Substitutions in a nanobody against glycine cleavage system protein H

The target is glycine cleavage system protein H from a Spirochaetales bacterium. The site combines a helical stretch with neighbouring strands and loops.

Target sequence: MTEKRYTKNGEWASWDRDRVVVGLSRTAVEALGEITFLEPPPVGKHLLPGSPAFTIEAVKAAADFETPVEGTVVLVNEILRAEPELLNADPEGKAWIFAIVDADRGAWESLLDEHAYQDWTSQK

Starting nanobody: QVQLVESGGGLVQAGGSLRLSCAASGFTSSDYYTHWYRQAPGKEREWVAAIKSDGSKIHYADSVKGRFTISRDNAKNTVYLQMNSLKPEDTAVYYCNVEIIKDEGPNDKYWGQGTQVTVSS

Predicted complex (target, then binder):
């Protein structure tokens, strides 16, 4: 994975061959604090933006997150069931959450690039 | 080439116990998880338990907590699932799965062929 693009809520998406890998930005994870539980979306589920894809529970908060782009789940990172704290340690690397197929590259290109996302988060 | 061989399944009465084994070979990574999954006929595959390769992290599905114990024998490169207080709803094919951690992107996943567990009332 080389380039990530971001939603305003801090979901990131990156291409890996024919797949889009999805996770949470460091900024989004830091806002949640210590993460205690994640239920990834089930493999085979078709995800649309606008509906919850997965939920994160932290010590003092819980939040729903969405897919950045439409697609069908083909892989999930099951390690996060046993080690949700990996999200705090390496959210944009080892703690990827799920991967989808049949995603539209144009939809991904309309997401915020890293610079635009950093600008967005700094205005809050 | 990665091979995972499950064994230890069988027929047992409700309230009984079984121990499943997953013998792994054919990979050299030291940074991976072994998972158990199960699938009953006509149902979605269900995650059951996981153990990290060094034994330091263990987690269970709520439906099996307190009844099932996952463990690892490093000398034999084998992961076990001790299943106690078995119920008819535990009836399924049990699969072991190895998930090899990568620095970025999706992990490599490998599956065994499964072992049948049948719990009679």
């Amino acid at each position: 994975m080389t380039e990530k693009r971001y939603t305003k809520n801090g979901e990131w998406a990156s291409w890996d061959r024919d797949r889009v890998v999805v996770g949470l930005s460091r900024t989004a994870v830091e806002a949640l604090g210590e993460i205690t539980f994640l239920e990834p979306p089930p493999v085979g589920k078709h995800l649309l933006p606008g509906s919850p894809a997965f939920t994160i529970e932290a010590v003092k908060a819980a939040a729903d997150f969405e897919t950045p782009v439409e697609g069908t789940v083909v892989l999930v990172n099951e390690i996060l069931r046993a080690e949700p704290e990996l999200l705090n340690a390496d959210p944009e690397g080892k703690a990827w959450i799920f991967a989808i197929v049949d995603a539209d590259r144009g939809a991904w290109e309309s997401l915020l690039d890293e610079h635009a996302y950093q600008d967005w988060t700094s205005q809050k | 080439q990665v091979q995972l061989v499950e064994s230890g399944g069988g027929l047992v009465q409700a309230g009984g116990s079984l121990r499943l084994s997953c013998a792994a070979s054919g990979f050299t990574s030291s940074d991976y998880y072994t998972h158990w999954y199960r699938q009953a006929p006509g149902k979605e595959r269900e995650w059951v338990a996981a153990i990290k390769s060094d034994g330091s992290k263990i987690h269970y599905a709520d439906s099996v907590k307190g009844r099932f114990t996952i463990s690892r024998d490093n000398a034999k490169n084998t992961v076990y699932l001790q299943m106690n207080s078995l119920k008819p709803e535990d009836t399924a094919v049990y699969y072991c799965n190895v998930e090899i951690i990568k620095d970025e992107g999706p992990n490599d996943k490998y599956w065994g062929q499964g072992t049948q567990v049948t719990v009679s009332s």

The target presents Glu78, Ile79, Arg81 and Ala82 on the helical stretch, Val21 and Leu75 on strands, and Asn77, Glu83, Lys94 and Trp96 in loops. Numbering is sequential along each chain and follows no antibody scheme. All structures and binding effects here are computed, not measured.

In the first step, what does Y33F do? The binder's Tyr33, in CDR1, rests against target Ile79 and Ala82 and hydrogen-bonds to Glu83.

Result: The variant is predicted to bind more tightly and becomes the best design so far. Phe33 keeps both nonpolar contacts without the hydrogen bond, suggesting that the ring matters more than its hydroxyl.

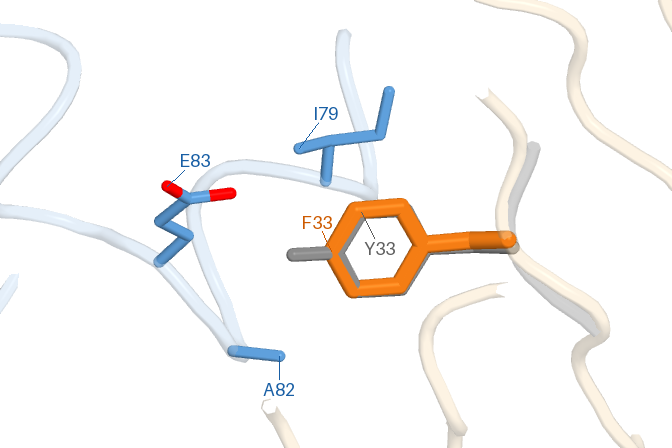
Y33F beside target Ile79, Ala82 and Glu83, with the old side chain gray, the new one orange and target residues blue. Dashes in these pictures mark polar contacts in a single prediction; only those that persist from model to model count as bonds in the text.

What follows from G105D in CDR3, where the backbone of the binder's Gly105 hydrogen-bonds to target Trp96?

Result: The design is predicted to bind far more weakly, and the substitution is dropped. No reliable pose emerges, so contacts cannot show whether the added charge or the loss of glycine's flexibility is responsible.

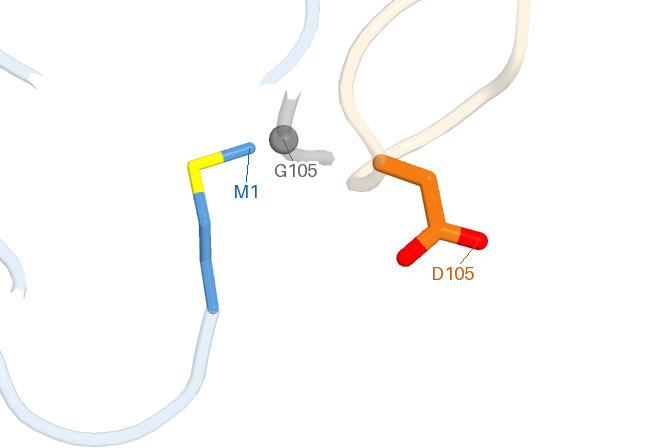
G105D, with target Met1 drawn.

How do F33Y, I101V and P106L fare together? Binder Phe33 touches target Ile79 and Ala82, Ile101 touches target Ile79 and Lys94, and Pro106 lies against target Val21, Leu75 and Trp96.

Result: Predicted to bind more tightly, this becomes the best design so far. Tyr33 regains its hydrogen bond, Val101 keeps the same partners, and Leu106 adds target Ala99. Binder Lys109 now meets target Leu75, while Gly105 loses its backbone bond. Leucine may fill the hydrophobic patch better, but no single substitution can be credited.

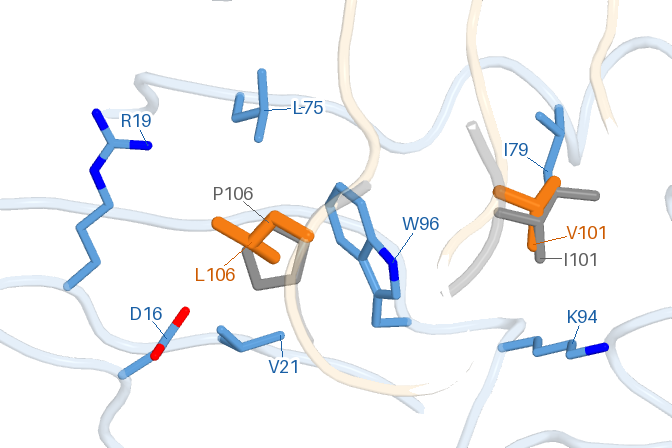
P106L and I101V among target Val21, Leu75, Ile79, Lys94 and Trp96.

What happens with Y33I, G105S and N107S? Binder Tyr33 contacts target Ile79, Ala82 and Glu83, and Gly105 grazes target Asp16 and Trp96. Binder Asn107 hydrogen-bonds to target Asn77 and leans on Trp96.

Result: This combination is predicted to bind far more weakly and is set aside. It has no dependable pose, and any of the three changes could contribute.

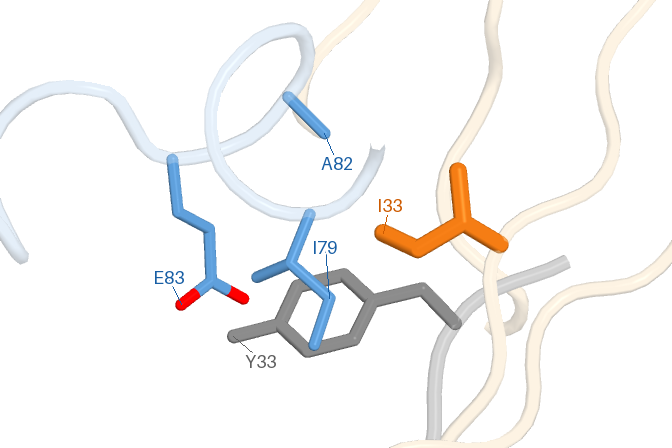
Y33I near target Ile79, Ala82 and Glu83.

What is the effect of K102D, G105N and L106Q? Binder Lys102 brushes target Lys94, Gly105 skims target Asp16 and Trp96, and Leu106 covers target Val21, Leu75, Trp96 and Ala99.

Result: The variant is predicted to bind much more weakly, so none is kept. Gln106 makes only glancing contact with target Arg19, Leu75 and Trp96. Asn105 settles against target Val21 and Trp96, and Asp102 just reaches Trp96. Binder Asp31 loses a salt bridge to target Lys94, and Lys109 leaves target Leu75. A polar amide on the hydrophobic patch is a plausible cost, though it is not isolated here.

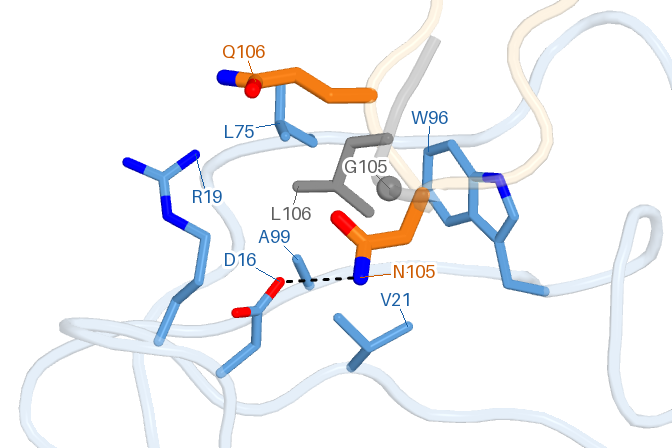
L106Q and G105N with target Arg19, Val21, Leu75, Trp96 and Ala99.

How does the design respond to K52H, G105A and L106P? Binder Lys52, in CDR2, forms a salt bridge with target Glu83, while Gly105 borders the patch around target Trp96 that Leu106 covers.

Result: It is predicted to bind far more weakly, and the best design so far stands. His52 finds no steady partner, Pro106 touches only target Val21 and Leu75, and binder Asp31 loses its salt bridge. These losses may together outweigh a new backbone hydrogen bond from Ala105 to target Trp96.

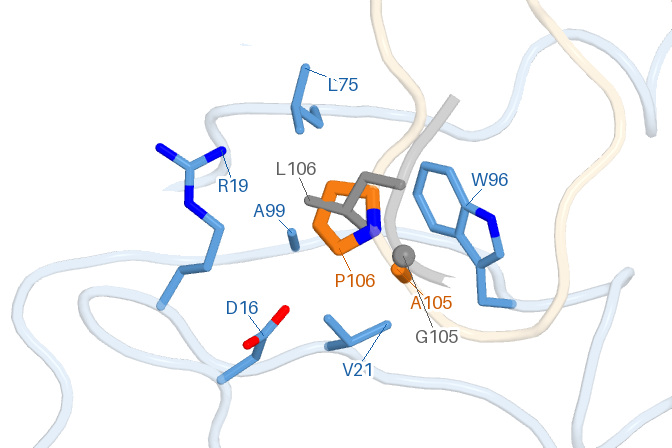
L106P and G105A with target Val21, Leu75, Trp96 and Ala99.

What comes of I58R, D103Q and N107G? Binder Ile58 lightly touches target Ala82, Asp103 forms a salt bridge with target Lys94, and Asn107 engages target Asn77 and Trp96.

Result: The trio is discarded, as the design is predicted to bind far more weakly. Its placement is uncertain. Removing both a charge pair and a hydrogen-bonding amide could explain the loss, but their shares are unknown.

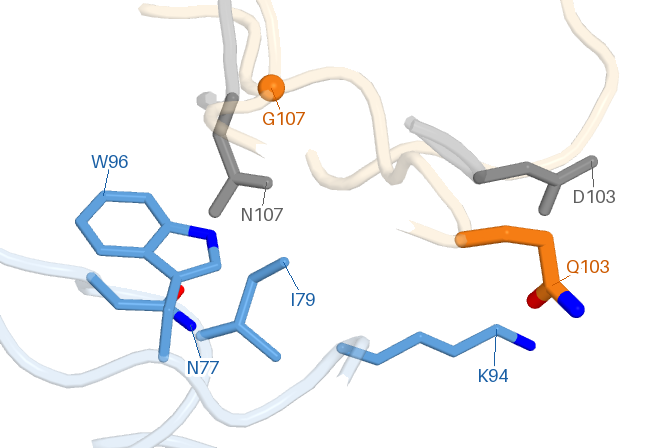
N107G and D103Q near target Asn77, Ile79, Lys94 and Trp96.

What does N107R do alone, replacing the binder amide that bonds to target Asn77 and rests on Trp96?

Result: With arginine, the nanobody is predicted to bind far more weakly, so Asn107 stays. No trustworthy pose is found. A long, charged side chain may not fit where a short, neutral one sits.

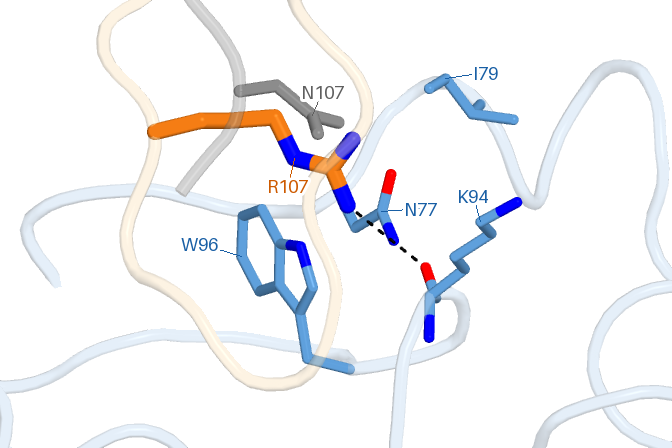
N107R near target Asn77, Ile79, Lys94 and Trp96.

How does N107H fare, starting from the same contacts with target Asn77 and Trp96?

Result: This variant is also predicted to bind far more weakly and is dropped. His107 lies against target Trp96 and hydrogen-bonds to it and to the Lys94 backbone, but the bond to Asn77 is gone. Asparagine's particular size and pairing seem to matter more than bonds gained elsewhere.

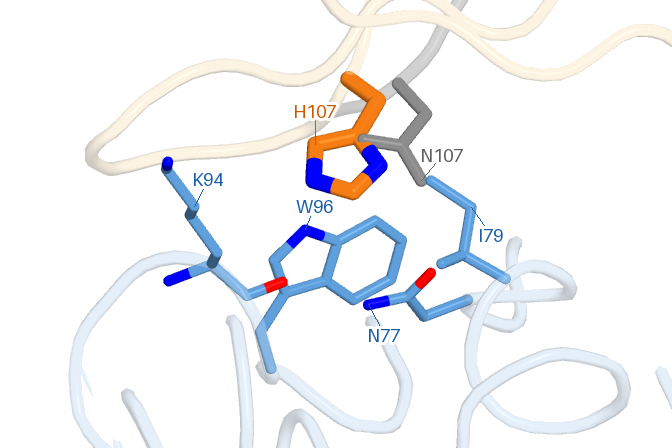
N107H near target Asn77, Ile79, Lys94 and Trp96.

What happens when K52R replaces the binder lysine paired with target Glu83?

Result: The design is predicted to bind more weakly, and Lys52 remains. Arg52 scarcely contacts Glu83, and the bridge from binder Asp31 to target Lys94 also disappears. Positive charge alone appears insufficient, perhaps because the broader guanidinium group sits differently.

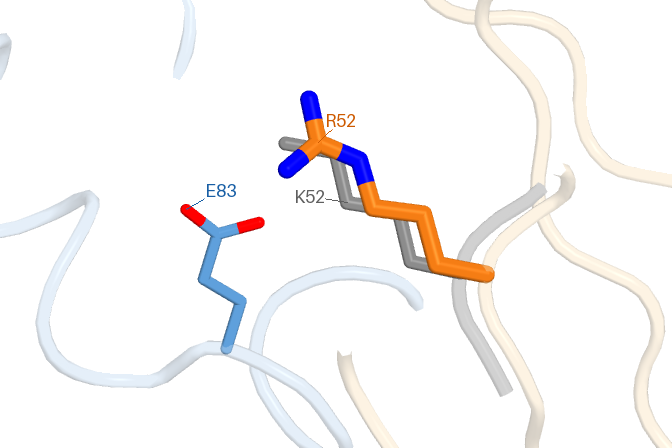
K52R beside target Glu83.

What does K57A do in CDR2, where binder Lys57 lies against target Glu83 and forms a salt bridge with Glu85?

Result: The variant is predicted to bind more tightly and is carried forward as the best design so far. Ala57 still touches Glu83, but the salt bridge goes, as does a hydrogen bond from binder Tyr37 to target Glu78. The contacts do not explain the gain. Possibly the bridge fails to repay the cost of ordering and desolvating a lysine.

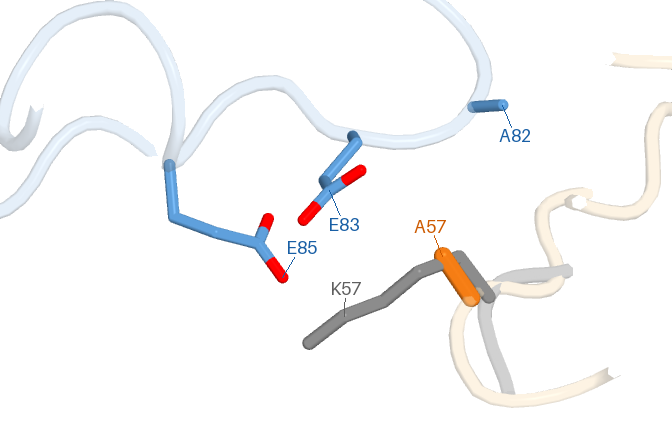
K57A with target Ala82, Glu83 and Glu85.

How does G105N behave by itself, with binder Gly105 now only grazing target Asp16?

Result: The nanobody is predicted to bind more weakly, so glycine is retained. Asn105 gains a hydrogen bond to target Arg17, which leaves the loss unexplained by contacts. The loop may favor a shape that glycine adopts most easily, consistent with every replacement tried here.

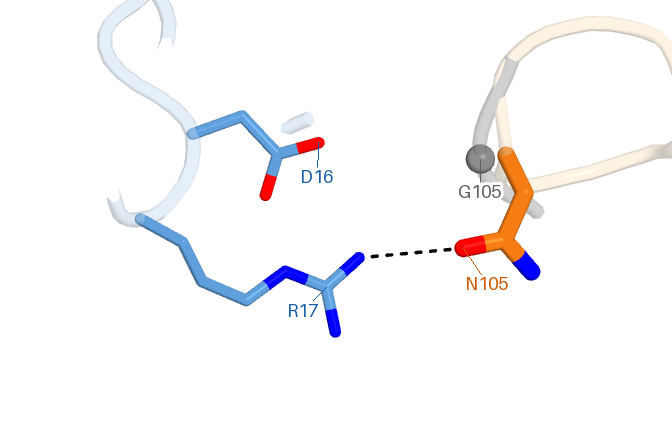
G105N beside target Asp16 and Arg17.

What is the effect of L106F, where binder Leu106 currently sits on target Val21, Leu75 and Trp96?

Result: Predicted to bind more weakly, this variant is not kept. Phe106 additionally reaches target Arg19 and Ala99, but binder Asn107 loses its packing against target Trp96, as does Lys109 against target Leu75. The larger ring probably makes room by displacing its neighbours.

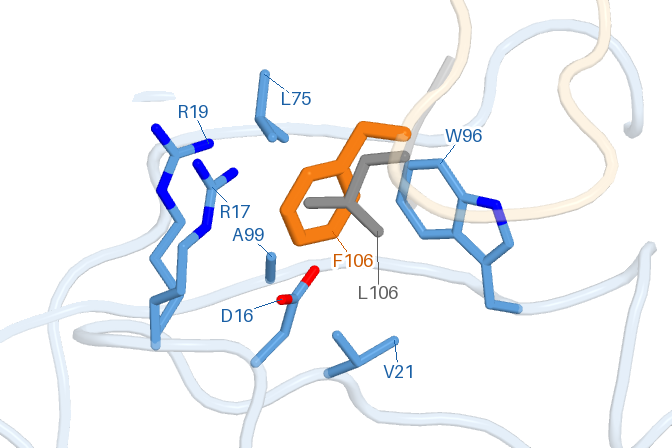
L106F among target Arg19, Val21, Leu75, Trp96 and Ala99.

What follows from E99Y? Binder Glu99, in CDR3, nestles against target Glu78 and Ile79 and hydrogen-bonds to their backbone.

Result: The design is predicted to bind far more weakly, and Glu99 stays. No reliable pose results. A carboxylate suits backbone NH groups exposed at the start of a helix, an arrangement that bulky tyrosine is unlikely to reproduce.

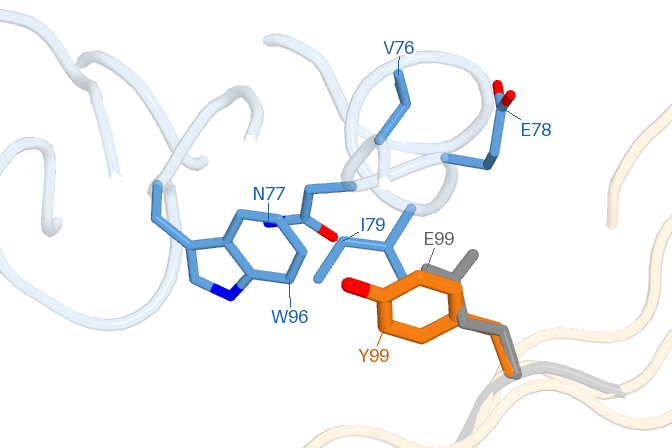
E99Y laid onto the earlier design's pose, with target Val76, Asn77, Glu78, Ile79 and Trp96.

How do K52G, A57E and I58V fare together? Binder Lys52 pairs with target Glu83, Ala57 touches that same residue, and Ile58 brushes target Ala82.

Result: The combination is predicted to bind far more weakly and is dropped, with no settled pose. Removing a positive charge and adding a negative one near target Glu83 and Glu85 may cause repulsion, though the changes are not separated.

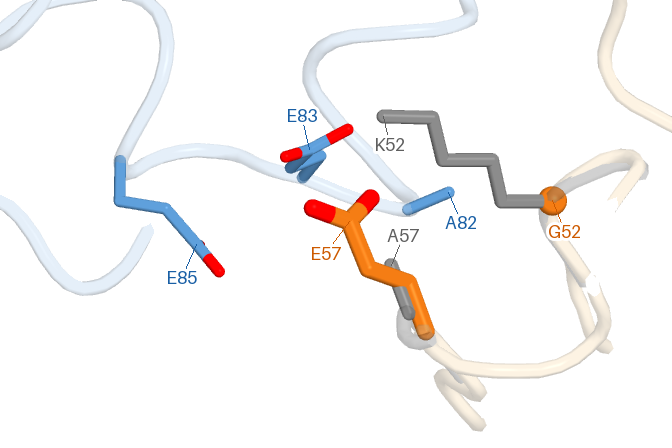
A57E and K52G laid onto the earlier design's pose, with target Ala82, Glu83 and Glu85.

The best design overall carries K57A, I101V and P106L. It is predicted to bind far more tightly than the start, with a confidently modelled interface.

Final sequence: QVQLVESGGGLVQAGGSLRLSCAASGFTSSDYYTHWYRQAPGKEREWVAAIKSDGSAIHYADSVKGRFTISRDNAKNTVYLQMNSLKPEDTAVYYCNVEIVKDEGLNDKYWGQGTQVTVSS

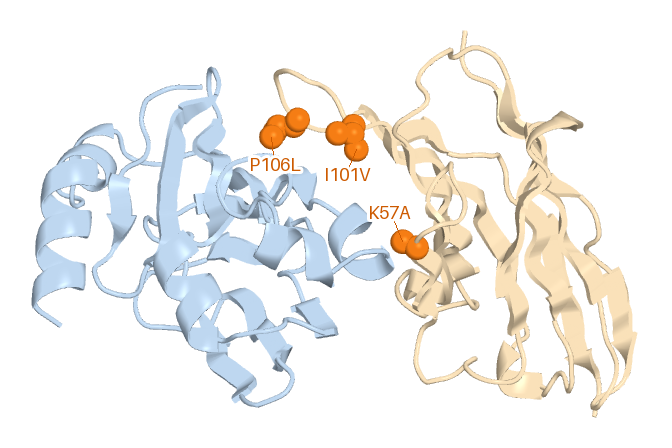
The final complex, with the target pale blue, the binder pale orange and side chains that differ from the start as orange spheres.

For this target, the predictions favor a CDR3 with Glu99 against the backbone of target Glu78 and Ile79, Asn107 beside target Asn77 and Trp96, and glycine at 105. They favor a medium-sized aliphatic side chain at 106 over the hydrophobic patch, although leucine's gain is seen only alongside Val101 and Tyr33. Along the helical stretch, they favor an aromatic ring at binder position 33, Lys52 opposite target Glu83, and alanine over lysine at 57. Phenylalanine beats tyrosine at 33 in isolation but is untested in the final design.

The predictions argue against replacing binder Glu99, Gly105 or Asn107, against arginine at 52 and against phenylalanine at 106. Less certainly, since the evidence comes from combined substitutions, they also disfavor a polar residue at 106 and added negative charge facing target Glu83 and Glu85.